# Shaping a minibinder for a nucleotidyltransferase domain-containing protein

The target is a nucleotidyltransferase domain-containing protein from Bacillota.

Target sequence: MIDMQQKEALEAIKRIVIKHLRDTGARVYLFGSWVRGEQQHSSDIDVGVWYEYPLPSGTLSYLREALEESTIPYTVDLVDLTRTNSDFRESVFKEGKLWNA

Starting minibinder: SDEEELEAWKRMYLGFYDQALRDIEELRARKAAGEGTEEEDREIVALIDFAAIIRRIIERRLRRAAQ

Modelled complex:
Amino acid sequence: MIDMQQKEALEAIKRIVIKHLRDTGARVYLFGSWVRGEQQHSSDIDVGVWYEYPLPSGTLSYLREALEESTIPYTVDLVDLTRTNSDFRESVFKEGKLWNA
Amino acid sequence: SDEEELEAWKRMYLGFYDQALRDIEELRARKAAGEGTEEEDREIVALIDFAAIIRRIIERRLRRAAQ
Repeated sequence: MIDMQQKEALEAIKRIVIKHLRDTGARVYLFGSWVRGEQQHSSDIDVGVWYEYPLPSGTLSYLREALEESTIPYTVDLVDLTRTNSDFRESVFKEGKLWNA
Repeated sequence: SDEEELEAWKRMYLGFYDQALRDIEELRARKAAGEGTEEEDREIVALIDFAAIIRRIIERRLRRAAQ
């Protein structure tokens, strides 16, 4: 079960990620322990980004910086799904939670 | 069972990790042979980051299972 503080953190991270990827067509997935309900209070939050067209230069770097500068008390592991092996990418598509519509 | 599910998951994730390492080695060999590209340089960086993340994910889940 996800508590109120964890839920607020996820929503804040989601807003930052979606804002930085707006108009890129990128798809954003939550995956890992937070989707399975296995997160501990200090667990990293695993977020995957998949894009069909090249992102504007520096997009993911700026996003990582924004997450690091936030007041959110969790580390976000931001994975570039487009550059991972296809088997891992497919497992995230199957079992992850799509954050953006 | 939970034990069988965890073992299958672990085997799958170790597979992702091992494949990432092989992909890095292939790209580095191409670079050493003078065949690398700027795009492949960026791919190497992304794969290294991915491998580190996968290792942390595996370690976290196995640590939780041992509690």

All structures and binding changes here are computed predictions, not measurements.

## The first helix and target Glu95

The first variant, p.Met12Lys, has higher predicted affinity than the starting binder and becomes the running best. Met12, on the binder's first helix, has no lasting contact with the target, whereas lysine forms a salt bridge with target Glu95. Both side chains are long and flexible, so the positive tip probably makes the difference.

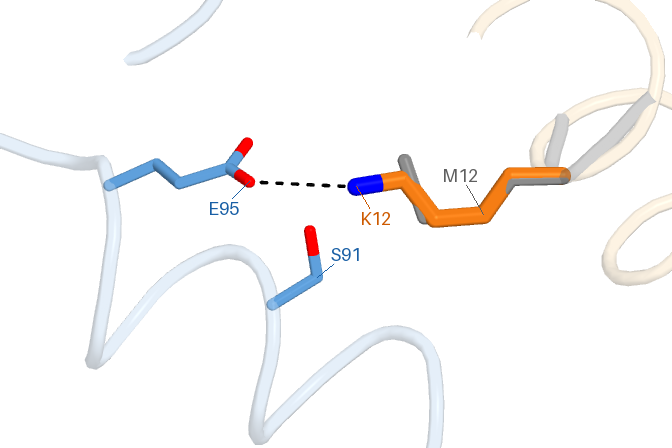
The p.Met12Lys replacement near target Ser91 and Glu95, with the old side chain gray, the new one orange and target residues blue. Each close-up shows one of several predicted models, with close polar atoms joined by dashes; the text counts only contacts that most of the models share.

## Hydrophobic faces of the helices

With p.Ile53Leu, predicted affinity is lower, so isoleucine stays. Ile53, on the second helix, rests against target Asp77 and Val79, while leucine keeps only Val79. Binder Phe50 and Ile57 pick up contacts, but Ile57 leaves target Asp46, and binder Glu39 loses its salt bridge to target Arg83. Simply moving a side chain's branch point seems to alter the fit along the helix.

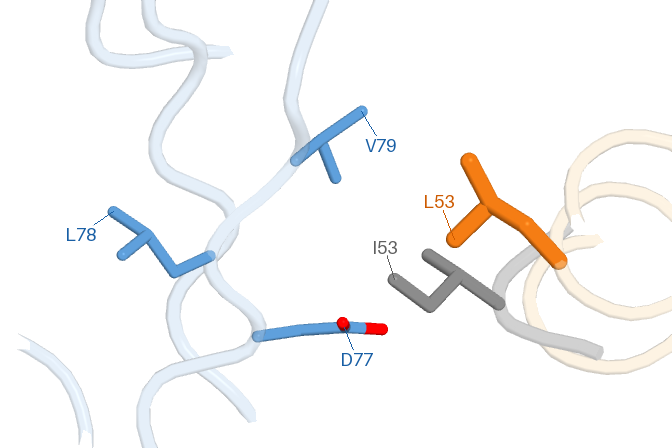
The p.Ile53Leu replacement beside target Asp77, Leu78 and Val79.

Next, p.Ile57Tyr gives far lower predicted affinity and is dropped. In the running best, Ile57 lies against target Phe31 and Asp46. Tyrosine may fit that space poorly, but the variant cannot be placed reliably on the target, so its contacts are unknown.

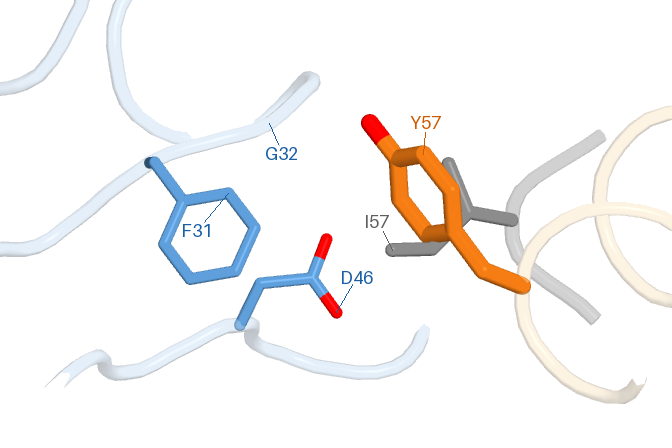
Target Phe31, Gly32 and Asp46 around p.Ile57Tyr.

Combining p.Lys12Met with p.Phe16Trp leaves predicted affinity far lower, and neither is kept. The reversion removes the charge that pairs with target Glu95, while tryptophan enlarges a ring that sits against target Asp87, Phe88 and Ser91. The modelled arrangement is uncertain, and tryptophan's share of the loss is unclear.

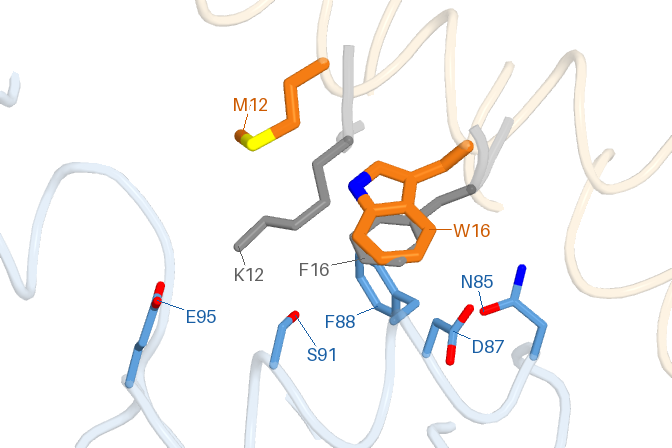
The p.Lys12Met and p.Phe16Trp replacements with target Asp87, Phe88, Ser91 and Glu95.

## Arginines along the second helix

Predicted affinity is higher with p.Arg42Leu and p.Arg64Val, and both join the running best. Binder Arg42 holds a positive charge close to target Arg83; leucine instead nestles against that residue, plausibly relieving repulsion. At the helix's other end, binder Arg64 touches target Glu38 and hydrogen-bonds to its backbone, whereas valine meets target Gln40. Either replacement, or both, could account for the gain.

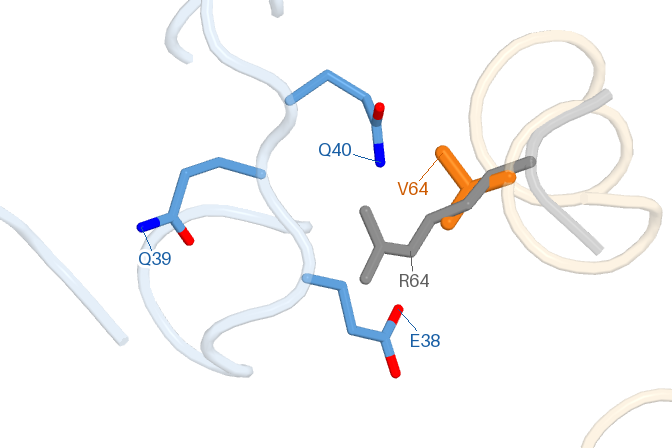
The p.Arg64Val replacement alongside target Glu38, Gln39 and Gln40.

For p.Arg61Val, predicted affinity is far lower, so arginine remains. Binder Arg61 also sits near a like charge, target Arg36, but it leans on that residue and forms a salt bridge with target Glu38. Valine makes no persistent contact, and binder Ile57 loses target Phe31. Here the arginine's interactions appear to outweigh any repulsion.

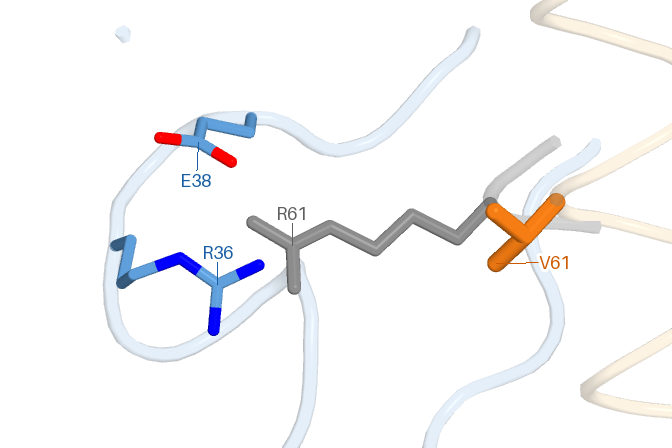
Target Arg36 and Glu38 with p.Arg61Val.

## Around target Phe88

The variant carrying p.Trp9Phe and p.Tyr13Trp has much lower predicted affinity and is set aside. Position 9 gives up a faint contact with target Arg36. Trp13 keeps tyrosine's contact with target Phe88 and adds Phe31, while binder Lys12 gains a hydrogen bond to target Ser91. However, binder Ile57 and Arg61 no longer rest on target Phe31 and Arg36, respectively. The first helix may be gaining contacts at the second's expense.

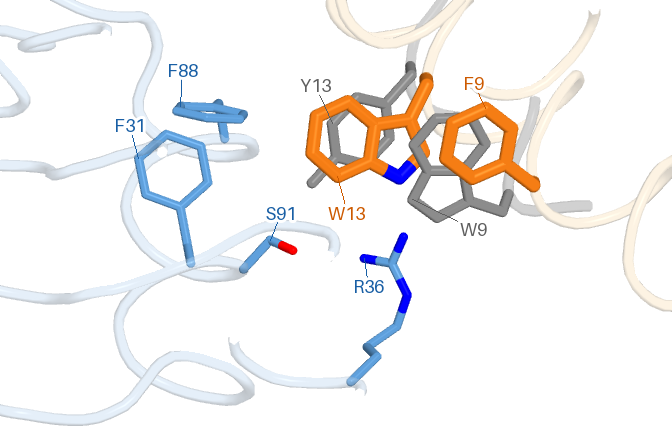
The p.Trp9Phe and p.Tyr13Trp replacements among target Phe31, Arg36, Phe88 and Ser91.

Together, p.Phe50Tyr and p.Val64Asn lower predicted affinity sharply, leaving the running best unchanged. Tyrosine preserves the ring's contacts with target Thr84 and Phe88 and adds a hydrogen bond to Asn85. Asparagine, like valine, touches target Gln40. These contacts do not explain the loss, though pulling polar groups out of water can be costly.

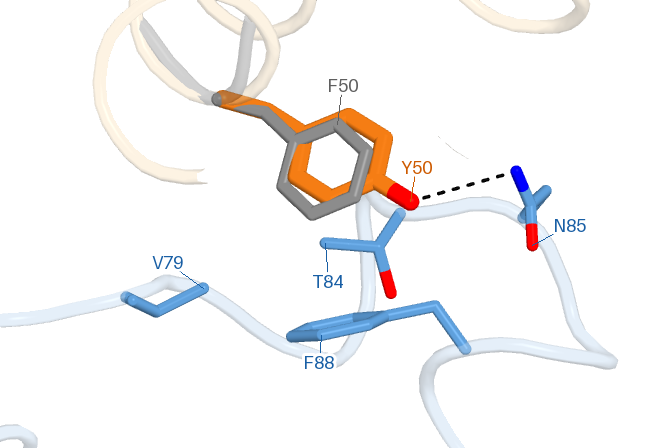
The p.Phe50Tyr replacement with target Val79, Thr84, Asn85 and Phe88.

## The second helix from end to end

Predicted affinity is far lower for p.Glu39Asp with p.Ala46Lys, and both are discarded. In the running best, Glu39 forms a salt bridge with target Arg83, and Ala46 sits against the same residue. A shorter acid and a bulky positive neighbor could each suit that arginine poorly, but there is no dependable model of the complex to confirm it.

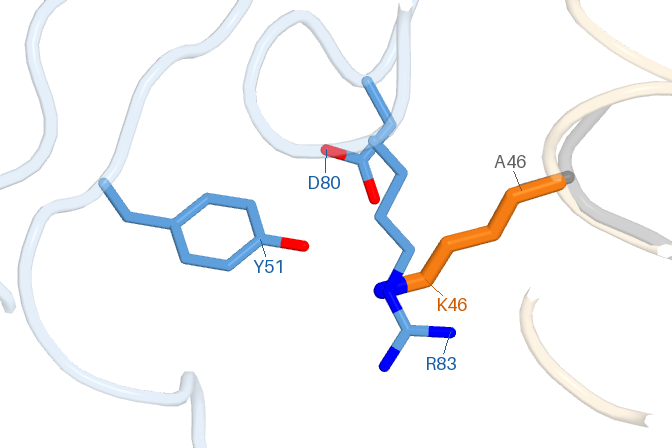
The p.Ala46Lys replacement, laid onto the earlier design's pose, near target Tyr51, Asp80 and Arg83.

Pairing p.Ile57Asn with p.Arg61Glu gives much lower predicted affinity, so the running best stands. Asparagine only grazes target Asp46 and Asp77, in place of isoleucine's packing against Phe31 and Asp46. Glutamate reverses the charge that pairs with target Glu38 and finds no regular partner. Binder Tyr13 also loses target Phe88, and binder Arg60 loses its packing against target Asp44 and its salt bridge to Asp46, suggesting wider loosening.

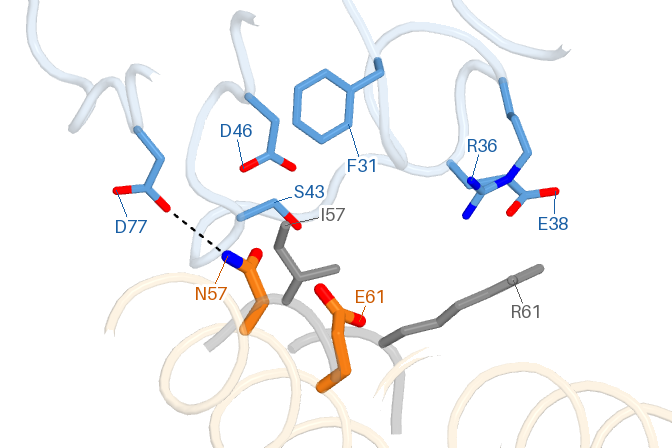
The p.Ile57Asn and p.Arg61Glu replacements with target Phe31, Arg36, Glu38, Asp46 and Asp77.

With p.Glu39Val and p.Gln67Tyr, predicted affinity is far lower, and neither carries forward. Valine cannot keep the salt bridge to target Arg83, and tyrosine at the binder's tail loses glutamine's light touch on target Gln40. The salt bridge seems the greater loss, although this variant does not isolate it.

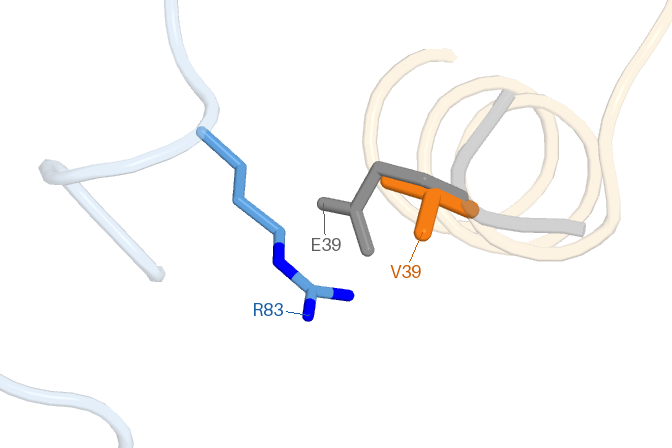
Target Arg83 and the p.Glu39Val replacement.

On its own, p.Arg61Tyr yields far lower predicted affinity and is rejected. Tyrosine holds neither target Arg36 nor Glu38, and binder Ile57 slips off target Phe31. A new salt bridge between binder Asp49 and target Arg64 apparently cannot compensate. As with valine and glutamate, the result suggests that position 61 needs a long, positive side chain.

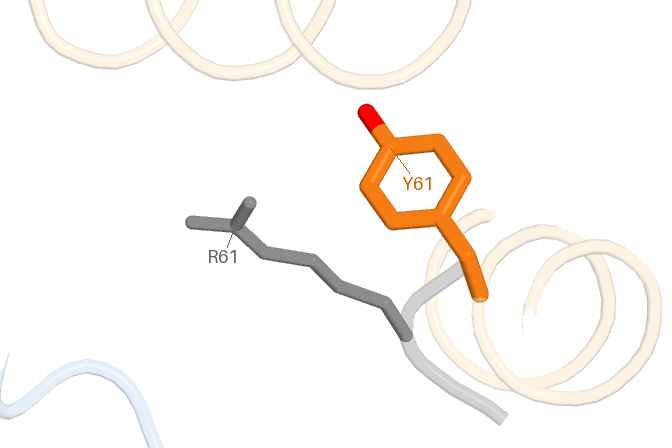
The p.Arg61Tyr replacement, with the old binder laid onto the new pose.

## The binder's phenylalanines

The combination of p.Phe50Val and p.Ile57Tyr has much lower predicted affinity and goes no further. It removes the ring lying against target Thr84 and Phe88 and enlarges the side chain facing target Phe31 and Asp46. No trustworthy placement emerges. Because p.Ile57Tyr alone fares similarly in an earlier background, this says little about valine.

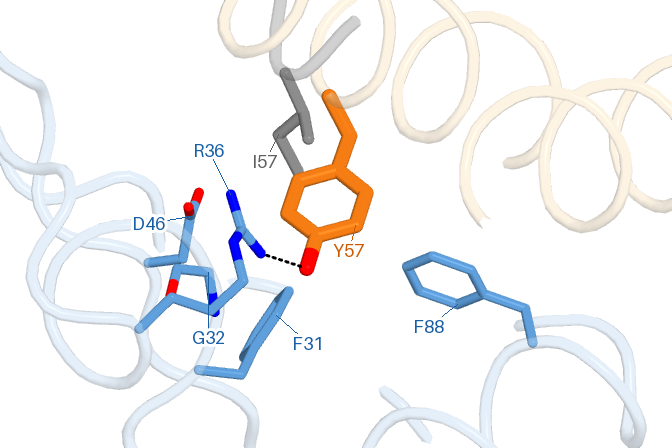
The p.Ile57Tyr replacement amid target Phe31, Arg36, Asp46 and Phe88.

For p.Phe16Asp plus p.Val64His, predicted affinity is far lower, and both are dropped. Aspartate puts a negative charge where a ring meets target Asp87, Phe88 and Ser91, while histidine replaces the valine against target Gln40. Lost packing and repulsion from Asp87 are plausible causes, but the binder's position is too uncertain to tell.

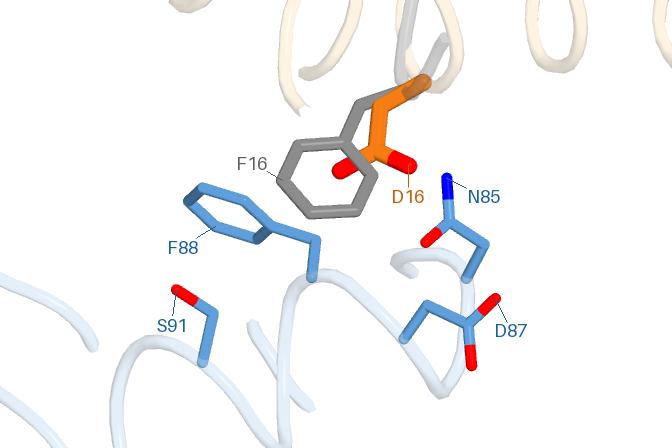
The p.Phe16Asp replacement, laid onto the earlier design's pose, beside target Asn85, Asp87, Phe88 and Ser91.

## Near target Arg83, Asn85 and Arg36

With p.Gln19Asn and p.Glu43Asp, predicted affinity is far higher, making this the running best. Each replacement shortens a side chain by one carbon. Position 19 only brushes target Asn85 before and after, but Asp43 turns a marginal contact with target Arg83 into a salt bridge. A better-placed charge is a plausible explanation, though neither replacement is tested alone.

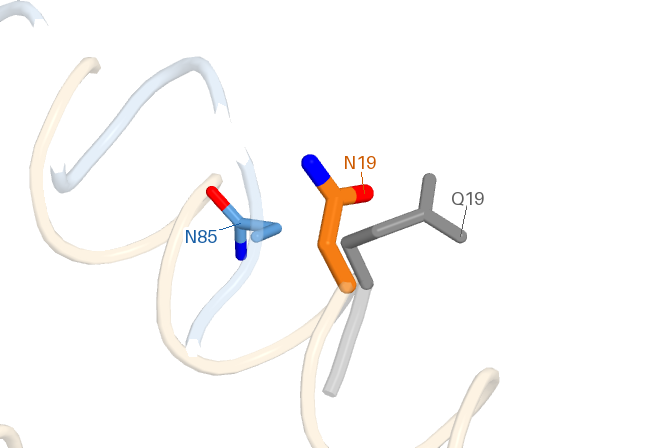
The p.Gln19Asn replacement next to target Asn85.

Adding p.Asp23Ser gives higher predicted affinity, and serine is kept. Aspartate hardly reaches target Asn85, whereas serine hydrogen-bonds to it. Binder Asn19 also gains a hydrogen bond to target Asp87, and binder Ala20 a backbone hydrogen bond to target Asn85. A small, neutral side chain may let this stretch of helix settle closer.

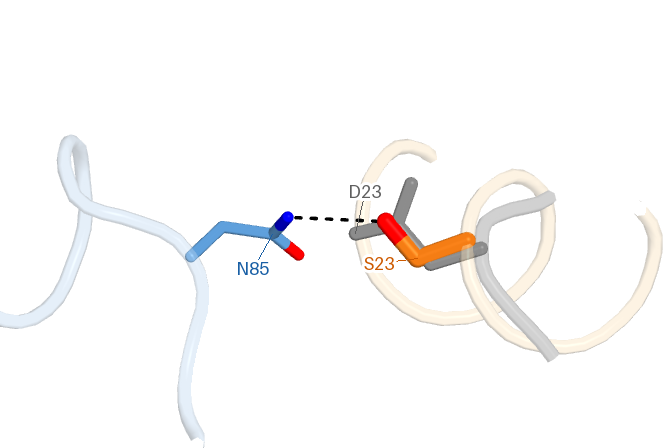
Target Asn85 beside p.Asp23Ser.

Predicted affinity is far lower with p.Trp9Asp, so tryptophan stays. Trp9 only skims target Arg36, and aspartate forms a salt bridge with it. Yet binder Arg61 stops resting against that arginine, and binder Tyr13 loses target Phe88. The new pairing may disturb more valuable packing nearby.

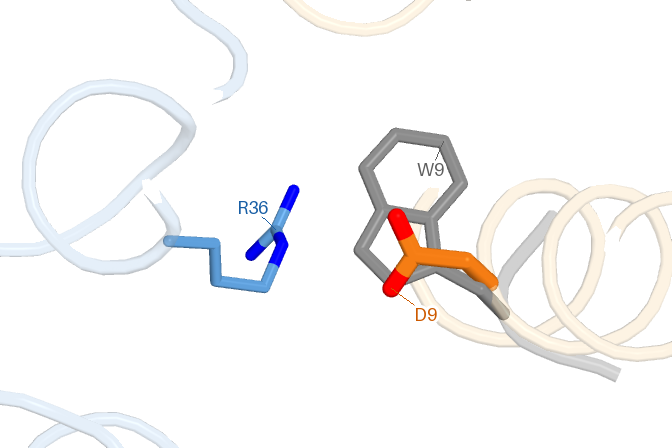
The p.Trp9Asp replacement facing target Arg36.

## The whole interface

The best design overall carries p.Met12Lys, p.Gln19Asn, p.Asp23Ser, p.Arg42Leu, p.Glu43Asp and p.Arg64Val. Its predicted affinity is far higher than the starting binder's, and its interface is modelled with confidence.

Final sequence: SDEEELEAWKRKYLGFYDNALRSIEELRARKAAGEGTEEEDLDIVALIDFAAIIRRIIERRLRVAAQ

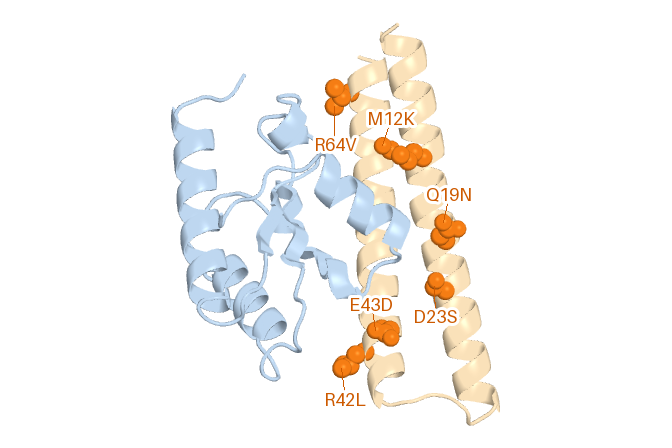
The final complex, with the target pale blue, the binder pale orange and side chains that differ from the start as orange spheres.

The predictions favor a closely fitted hydrophobic center: binder Tyr13, Phe16, Phe50 and Ile54 around target Phe88, with binder Ile53 and Ile57 against the target's strands. Beside it, they favor small, neutral polar residues, with binder Asn19 and Ser23 hydrogen-bonding to target Asp87 and Asn85.

Around that center, the favored charges complement the target's. Binder Lys12 meets target Glu95, binder Arg56 and Arg60 cover the target's acidic patch of Asp44, Asp46 and Asp77, and binder Arg61 reaches target Glu38. Binder Asp49 pairs with target Arg64. Target Arg83 is best served by acids at binder positions 39 and 43 and nonpolar residues at 42 and 46.

The predictions argue against replacing binder Arg61, reshaping Ile53 or Ile57, or putting aspartate at position 9. Less directly, paired replacements count against larger rings at 13, 16 and 50 and positive charge near target Arg83. A new salt bridge or hydrogen bond looks most promising when the surrounding packing survives.